# Fitting an antibody to an acidic lipoyl-binding domain

This site, on a lipoyl-binding domain-containing protein from Bacillaceae, mixes glutamates with exposed nonpolar groups. A binder must cover the greasy patches without stranding charges away from water. Every structure here is predicted, and every effect is computed rather than measured.

Target: MLAEQVISPCHGEVKEVFVHNGDYIYEWETLFVIKGEETEAEVSIGISGNVKKLYIKKGDRVAPKMVLATLEDDMVISGSD

Starting antibody Fv: VH: QVQLVQSGAEVKKPGSSVKVSCKASGGRFRLFTISWVRQAPGQGLEWMGWISSIRGITNYAQKFQGRVIITADESSNTAYMELNSLKSEDTAVYYCAKVAGLIYDPSTGDANLEIAIWGQGTMVTVSS VL: DIVLTQTPLSLPVSLGDQASISCRSSQSLLNLFGDNYLHWYLQKPGQSPKLLIYKASNRASGVPDRFSGSGSGTDFTLKISRVEAEDLGVYFCSQGLHGGTITFGAGTKLELK

Backbone model:
């Protein structure tokens, strides 16, 4: 079982969280919005799977490379996700 | 897998308009940022613009400003690109594509992004 | 006004060869947070482009490890360690950093000798 990490691309404050523990997510679906001083970031990851653990909530501060969530790397049933 | 399925090929006369649709499946459409790119026959790729449904923001390439309209209809999971005042130079395959990892500056419109998933393309031919 | 220059424009190979494609940007593609917004796509004949490498060095899901990307700032390289028939097609680099825009290189056609 491999856990994939969703990391922050930037500094900022978590503005939106669109997922919960156990949710199934699709590749490149926006998971979080991070608001920095001058920027906003829509955070996604290029795999599908279930959220294993969510480490952040709305209002938390984040930094580049900080782990925001882990996903259970799914055994994607071929071609459909 | 996220899939983007585009409307069928169109033949148009100069001076007319075309509206290409891009229907998304697999995932929550509201959470997609959709870009449009075209490719003239035998040529390279040319970006046209993107729409972020979460933020309600569009950004257009300068070349197409004033001629292109990019919209999204969340209820039908469909994005649209309308190109007006068509010329023969607009003959191309038009792709919609899902953007991954958008970072943007709302005060300047600058953005950091990549295109991750492409639709199958829609051929638009402009001829008299 | 960013320009991406790909070299070579045509790269004839034999199967099993190593291949190397360069993309040079007129401006740095390194963002404020340490990521290079230079991406690589493969377009096979009659198909849509597909993402291979994002942010200079990260392979997209399902991309074989014979593909690797490297470089930072203005100079970037895509390498294929052992070319297979399924790798033939046109490779595009793109930038997604400057001006709220996306720019593509002219493409490199990887083809059999």

Numbering is sequential along each chain. Each mutant is compared with the template, the best design so far.

## Heavy A100G, light L32I

What do these mutations do to affinity?

Result: They raise predicted affinity, and both enter the template. Heavy A100, in CDR-H3, rests against target W28; glycine instead makes a backbone hydrogen bond to target S44, perhaps because losing the methyl lets the loop settle differently. Light 32 has no lasting contact either way, though neither mutation is tested alone.

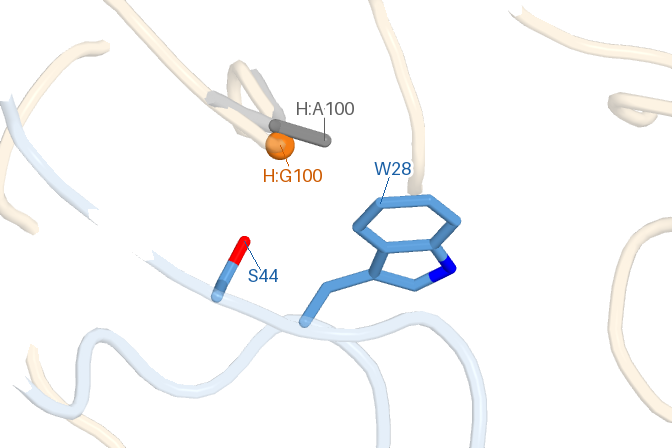
Heavy A100G near target W28 and S44, with the old side chain gray, the new orange and target residues blue. Throughout, dashed lines are the polar contacts of just the one model drawn; only those that persist from model to model count as bonds in the text.

## Heavy S52N, K98Q, G101Q, light Y54S

Is this mutant stickier?

Result: No, it is predicted to be about equally sticky, and the template stands. As the pose shifts, heavy N52 hydrogen-bonds to target E42, heavy Q98 to the target E27 backbone and heavy Q101 to the target S44 backbone. Light 54 loses target W28, so gains and losses may cancel.

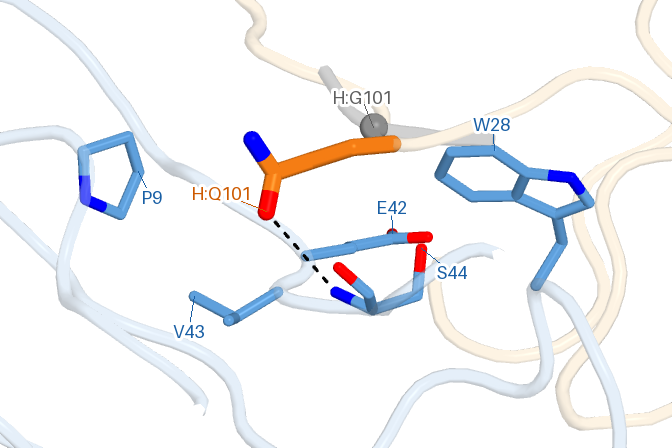
Heavy G101Q near target E42, V43 and S44.

## Heavy R28Q, G101L, I117S, light F33W

Do these mutations improve complementarity?

Result: No, predicted binding worsens sharply, and no reliable complex emerges. In the template, heavy R28 pairs with target E29, heavy I117 lies against target W28, and light F33 covers target P9, C10, H11 and P64. Lost charge, lost nonpolar surface or added bulk could each be responsible.

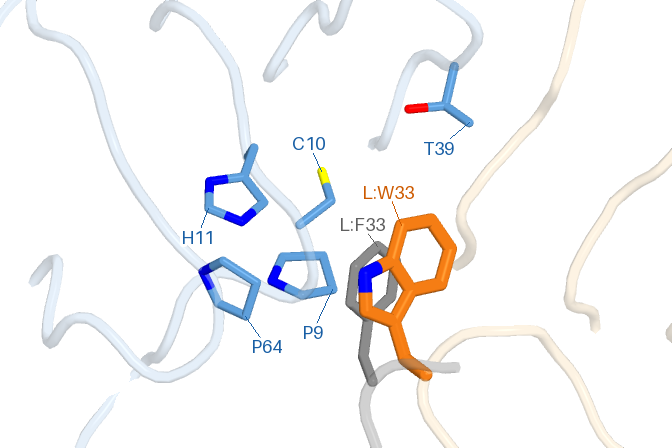
Light F33W near target P9, C10, H11 and P64.

## Heavy T33D, L102Q, I117T, light S61V

Is binding likely to be improved, impaired or maintained?

Result: Likely impaired, severely. Heavy D33 puts a negative charge beside target E42, and heavy T117 only grazes target W28. These probable costs seem to outweigh a new hydrogen bond from heavy Q102 to target E42. Light 61 keeps touching target I47.

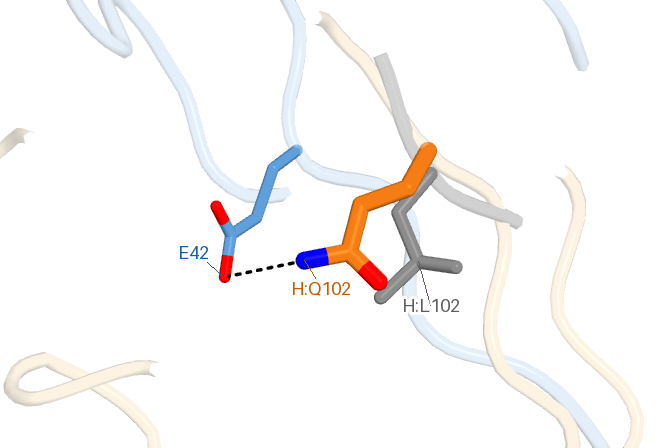
Heavy L102Q beside target E42.

## Heavy F32S, I103D, Y104F, P106L

Would these count as affinity-maturing changes?

Result: No, they greatly erode predicted affinity. Heavy I103 sits against target P9 and T39; aspartate keeps only P9 and probably pays for shedding water there. Heavy F104 preserves the backbone bond to target E40. New bonds from heavy S32 to target T30 and heavy L106 to target E38 do not compensate.

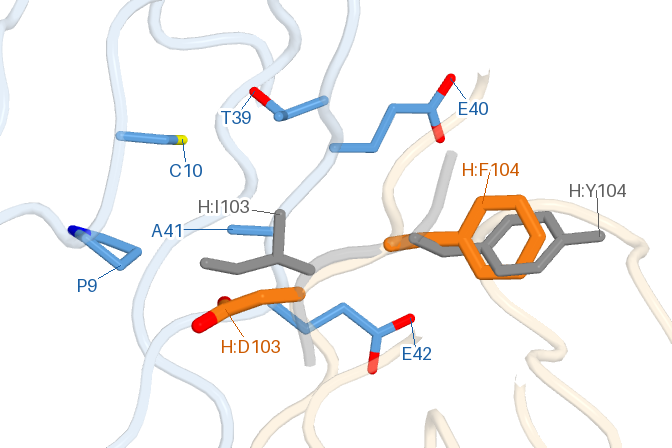
Heavy I103D and Y104F near target P9, T39 and E40.

## Heavy I103D, T108L, A111G, E114I

How does affinity respond to this CDR-H3 set?

Result: Predicted affinity falls steeply. Heavy I114 gains contact with target W28, while heavy 108 and 111 contribute little. Heavy D103 lies against nonpolar target P9 and A41, and its recurrence strengthens the suspicion that charge is unwelcome there.

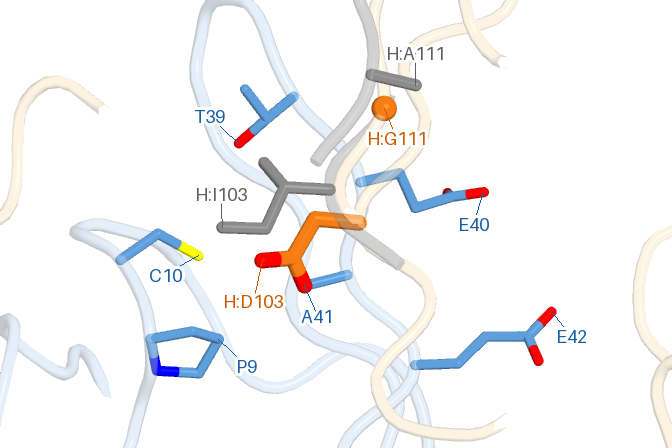
Heavy I103D and A111G, with target P9, T39 and A41.

## Heavy G100S, D105P, E114D, light Y54L

Do these mutations make the binder stickier?

Result: No, it is predicted to be far less sticky. Heavy S100 trades the target S44 bond for contact with target W28, while heavy 114, light 54 and light L51 all leave that tryptophan. Removing heavy D105's charge near target E38 apparently cannot offset this.

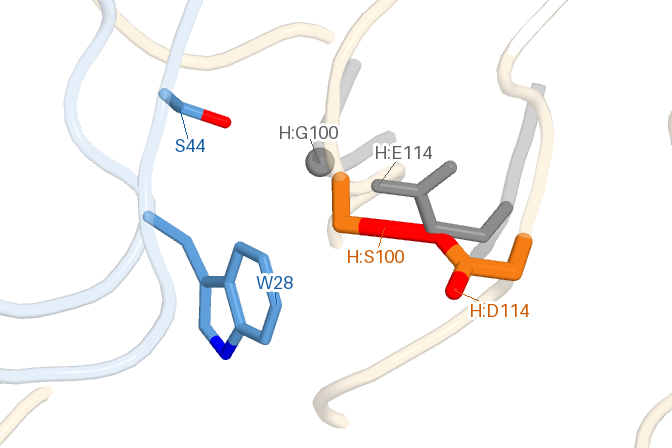
Heavy G100S and E114D near target W28 and S44.

## Heavy R28M, L102F, Y104R, A116P

Does this set improve the fit?

Result: No, modelled binding is much worse, with no trustworthy placement. Methionine cannot replace heavy R28's salt bridge. The other mutations may disturb CDR-H3, where heavy L102 and Y104 pair backbones with target E42 and E40, and heavy A116 meets target W28.

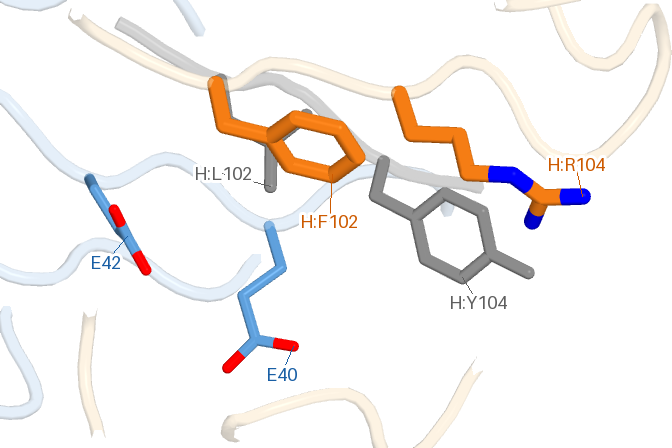
Heavy L102F and Y104R near target E40 and E42.

## Heavy F29L, I103F

Should this pair improve, impair or maintain binding?

Result: It likely impairs binding badly. Heavy F103 reaches target T39 and A41 but loses P9, suggesting that shape matters alongside hydrophobicity. Heavy 29 makes no lasting contact, yet could affect CDR-H1: neighboring heavy R28 loses its bond to the target F18 backbone.

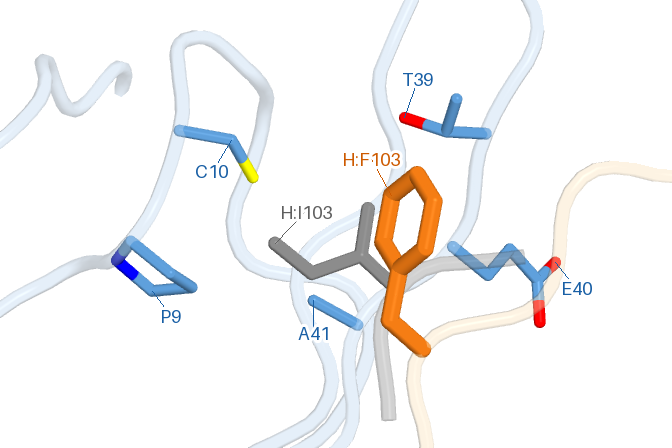
Heavy I103F near target P9, T39 and A41.

## Heavy G100L, P106K

Does this pair mature affinity?

Result: No, predicted affinity collapses, and the model cannot place the antibody with confidence. Leucine may crowd the space heavy G100 occupies beside target S44. Heavy P106 only brushes target E38, but replacing it could loosen the loop.

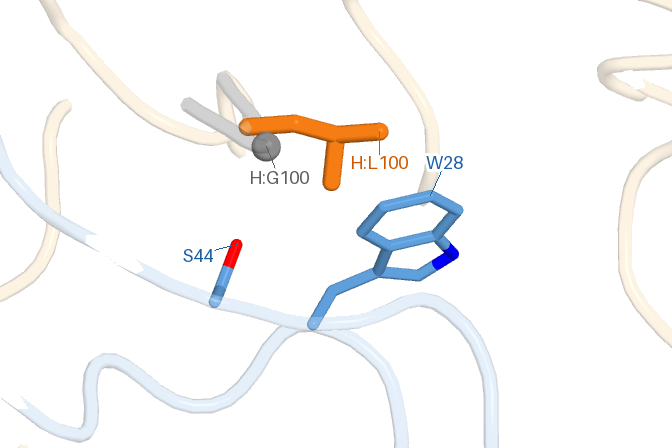
Heavy G100L near target W28 and S44.

## Heavy G100A, L102P, D105S, light F33L

What happens to affinity here?

Result: Predicted affinity drops sharply. Light L33, in CDR-L1, keeps only target C10 from the patch phenylalanine covers, a plausible cost. Heavy A100 returns to target W28, heavy P102 retains its bond to target E42, and heavy S105 gains one to the target E38 backbone.

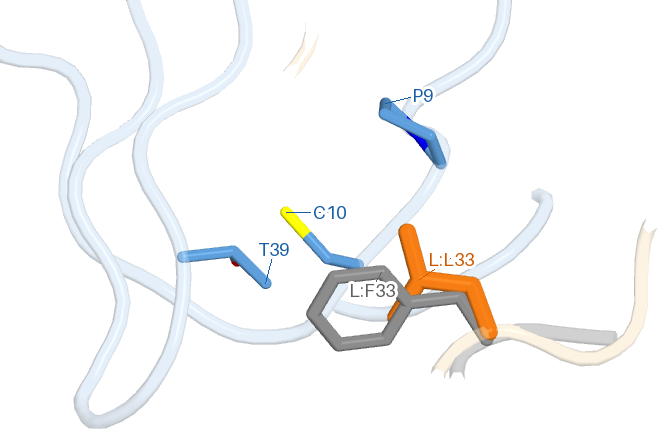
Light F33L near target P9, C10 and T39, with the old binder laid onto the new pose.

## Heavy R28L, light Y54T

Does the binder become stickier?

Result: No, it is predicted to be much less sticky, without a dependable binding mode. Leucine cannot make heavy R28's bonds to target E29 and the F18 backbone. Light 54 also loses the ring that meets target W28, but serine there is tolerated in an earlier mutant, making arginine's loss the likelier cause.

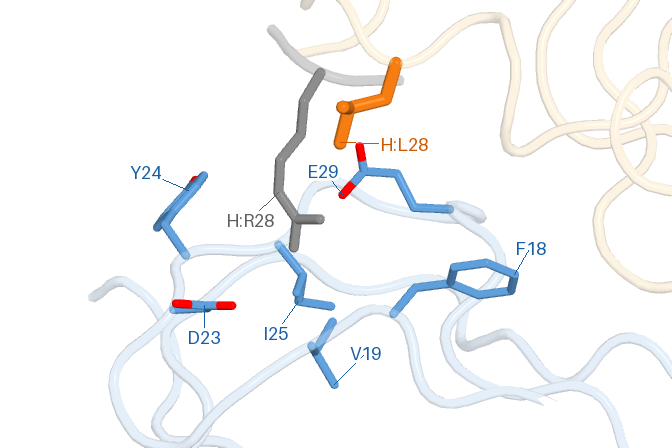
Heavy R28L near target F18 and E29.

## Heavy S53L, Y104F, N112Q, E114Q

Is complementarity improved?

Result: Yes, predicted binding improves, and all these mutations enter the template. Heavy Q114 settles against target W28, which glutamate only skims; shedding charge may help on this acidic surface. Heavy F104 keeps its backbone bond to target E40, while heavy 53 and 112 make no lasting contact. Heavy G100's bond to target S44 disappears, so it seems dispensable. No single mutation can claim the gain.

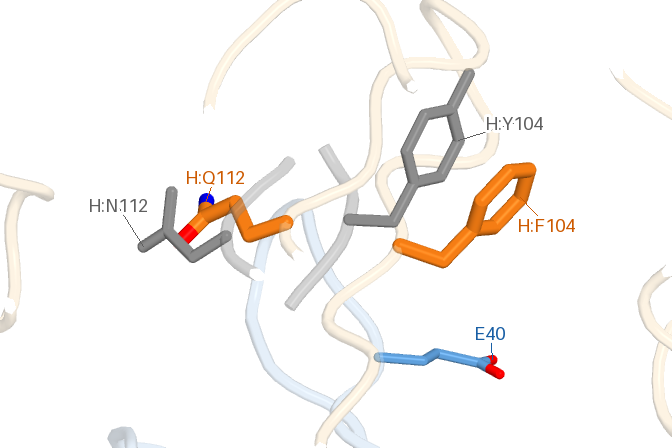
Heavy Y104F and N112Q, with target E40.

## Heavy F32Y, T58I

Would you expect improved, impaired or maintained binding?

Result: Likely maintained, so the template stays. Neither position holds the target before or after mutation, and contacts elsewhere change only modestly.

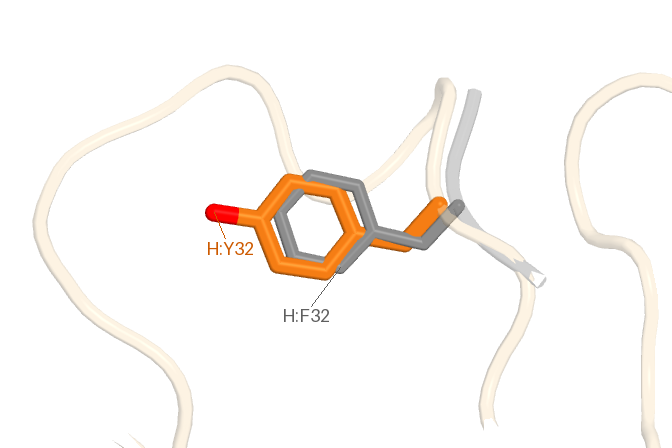
Heavy F32Y, with no target residue close enough to draw.

## Heavy T33K, I103W, F104L, light F33Y

Are these mutations affinity-maturing?

Result: No, they erode predicted affinity heavily. Heavy W103 exchanges isoleucine's nonpolar contacts for a backbone bond to target A41, and heavy L104 loses its bond to target E40, suggesting that added bulk displaces the loop. Light Y33 loses target H11, and heavy K33 forms no salt bridge with nearby target E42.

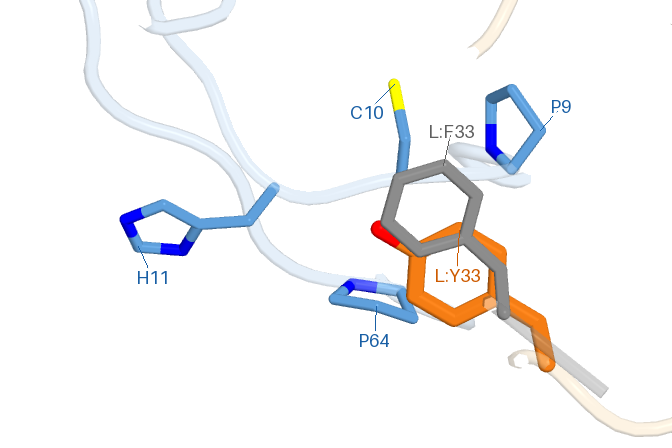
Light F33Y near target P9, C10, H11 and P64.

## What this target wants

The best design carries heavy S53L, A100G, Y104F, N112Q and E114Q with light L32I. Its interface is confidently modelled, and it is predicted to bind far better than the starting antibody.

Final design: VH: QVQLVQSGAEVKKPGSSVKVSCKASGGRFRLFTISWVRQAPGQGLEWMGWISLIRGITNYAQKFQGRVIITADESSNTAYMELNSLKSEDTAVYYCAKVGGLIFDPSTGDAQLQIAIWGQGTMVTVSS VL: DIVLTQTPLSLPVSLGDQASISCRSSQSLLNIFGDNYLHWYLQKPGQSPKLLIYKASNRASGVPDRFSGSGSGTDFTLKISRVEAEDLGVYFCSQGLHGGTITFGAGTKLELK

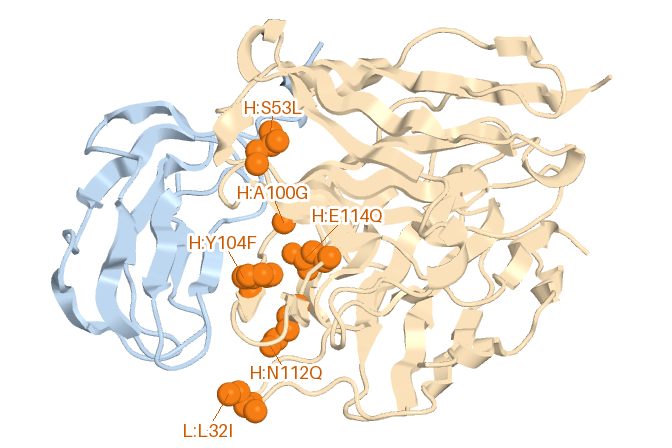
The final complex, with the target pale blue, the binder pale orange and side chains that differ from the start as orange spheres.

The predictions favor positive charge facing the glutamates: heavy R28 at target E29, and heavy R55 at target E40 and E42. Heavy L102 and F104 pair backbones with target E42 and E40, while heavy 100 does best as glycine.

They also favor closely fitted nonpolar surfaces: heavy I103 against target P9, T39 and A41, and light F33 over target P9, C10, H11 and P64. Target W28 is best surrounded by uncharged side chains, here heavy Q114, A116 and I117 with light L51 and Y54.

Because the mutations come in groups, the warnings are inferences. The predictions argue against replacing heavy R28 or light F33, putting acid at heavy 33 or 103, adding bulk at heavy 100 or 103, and making heavy 117 smaller and polar.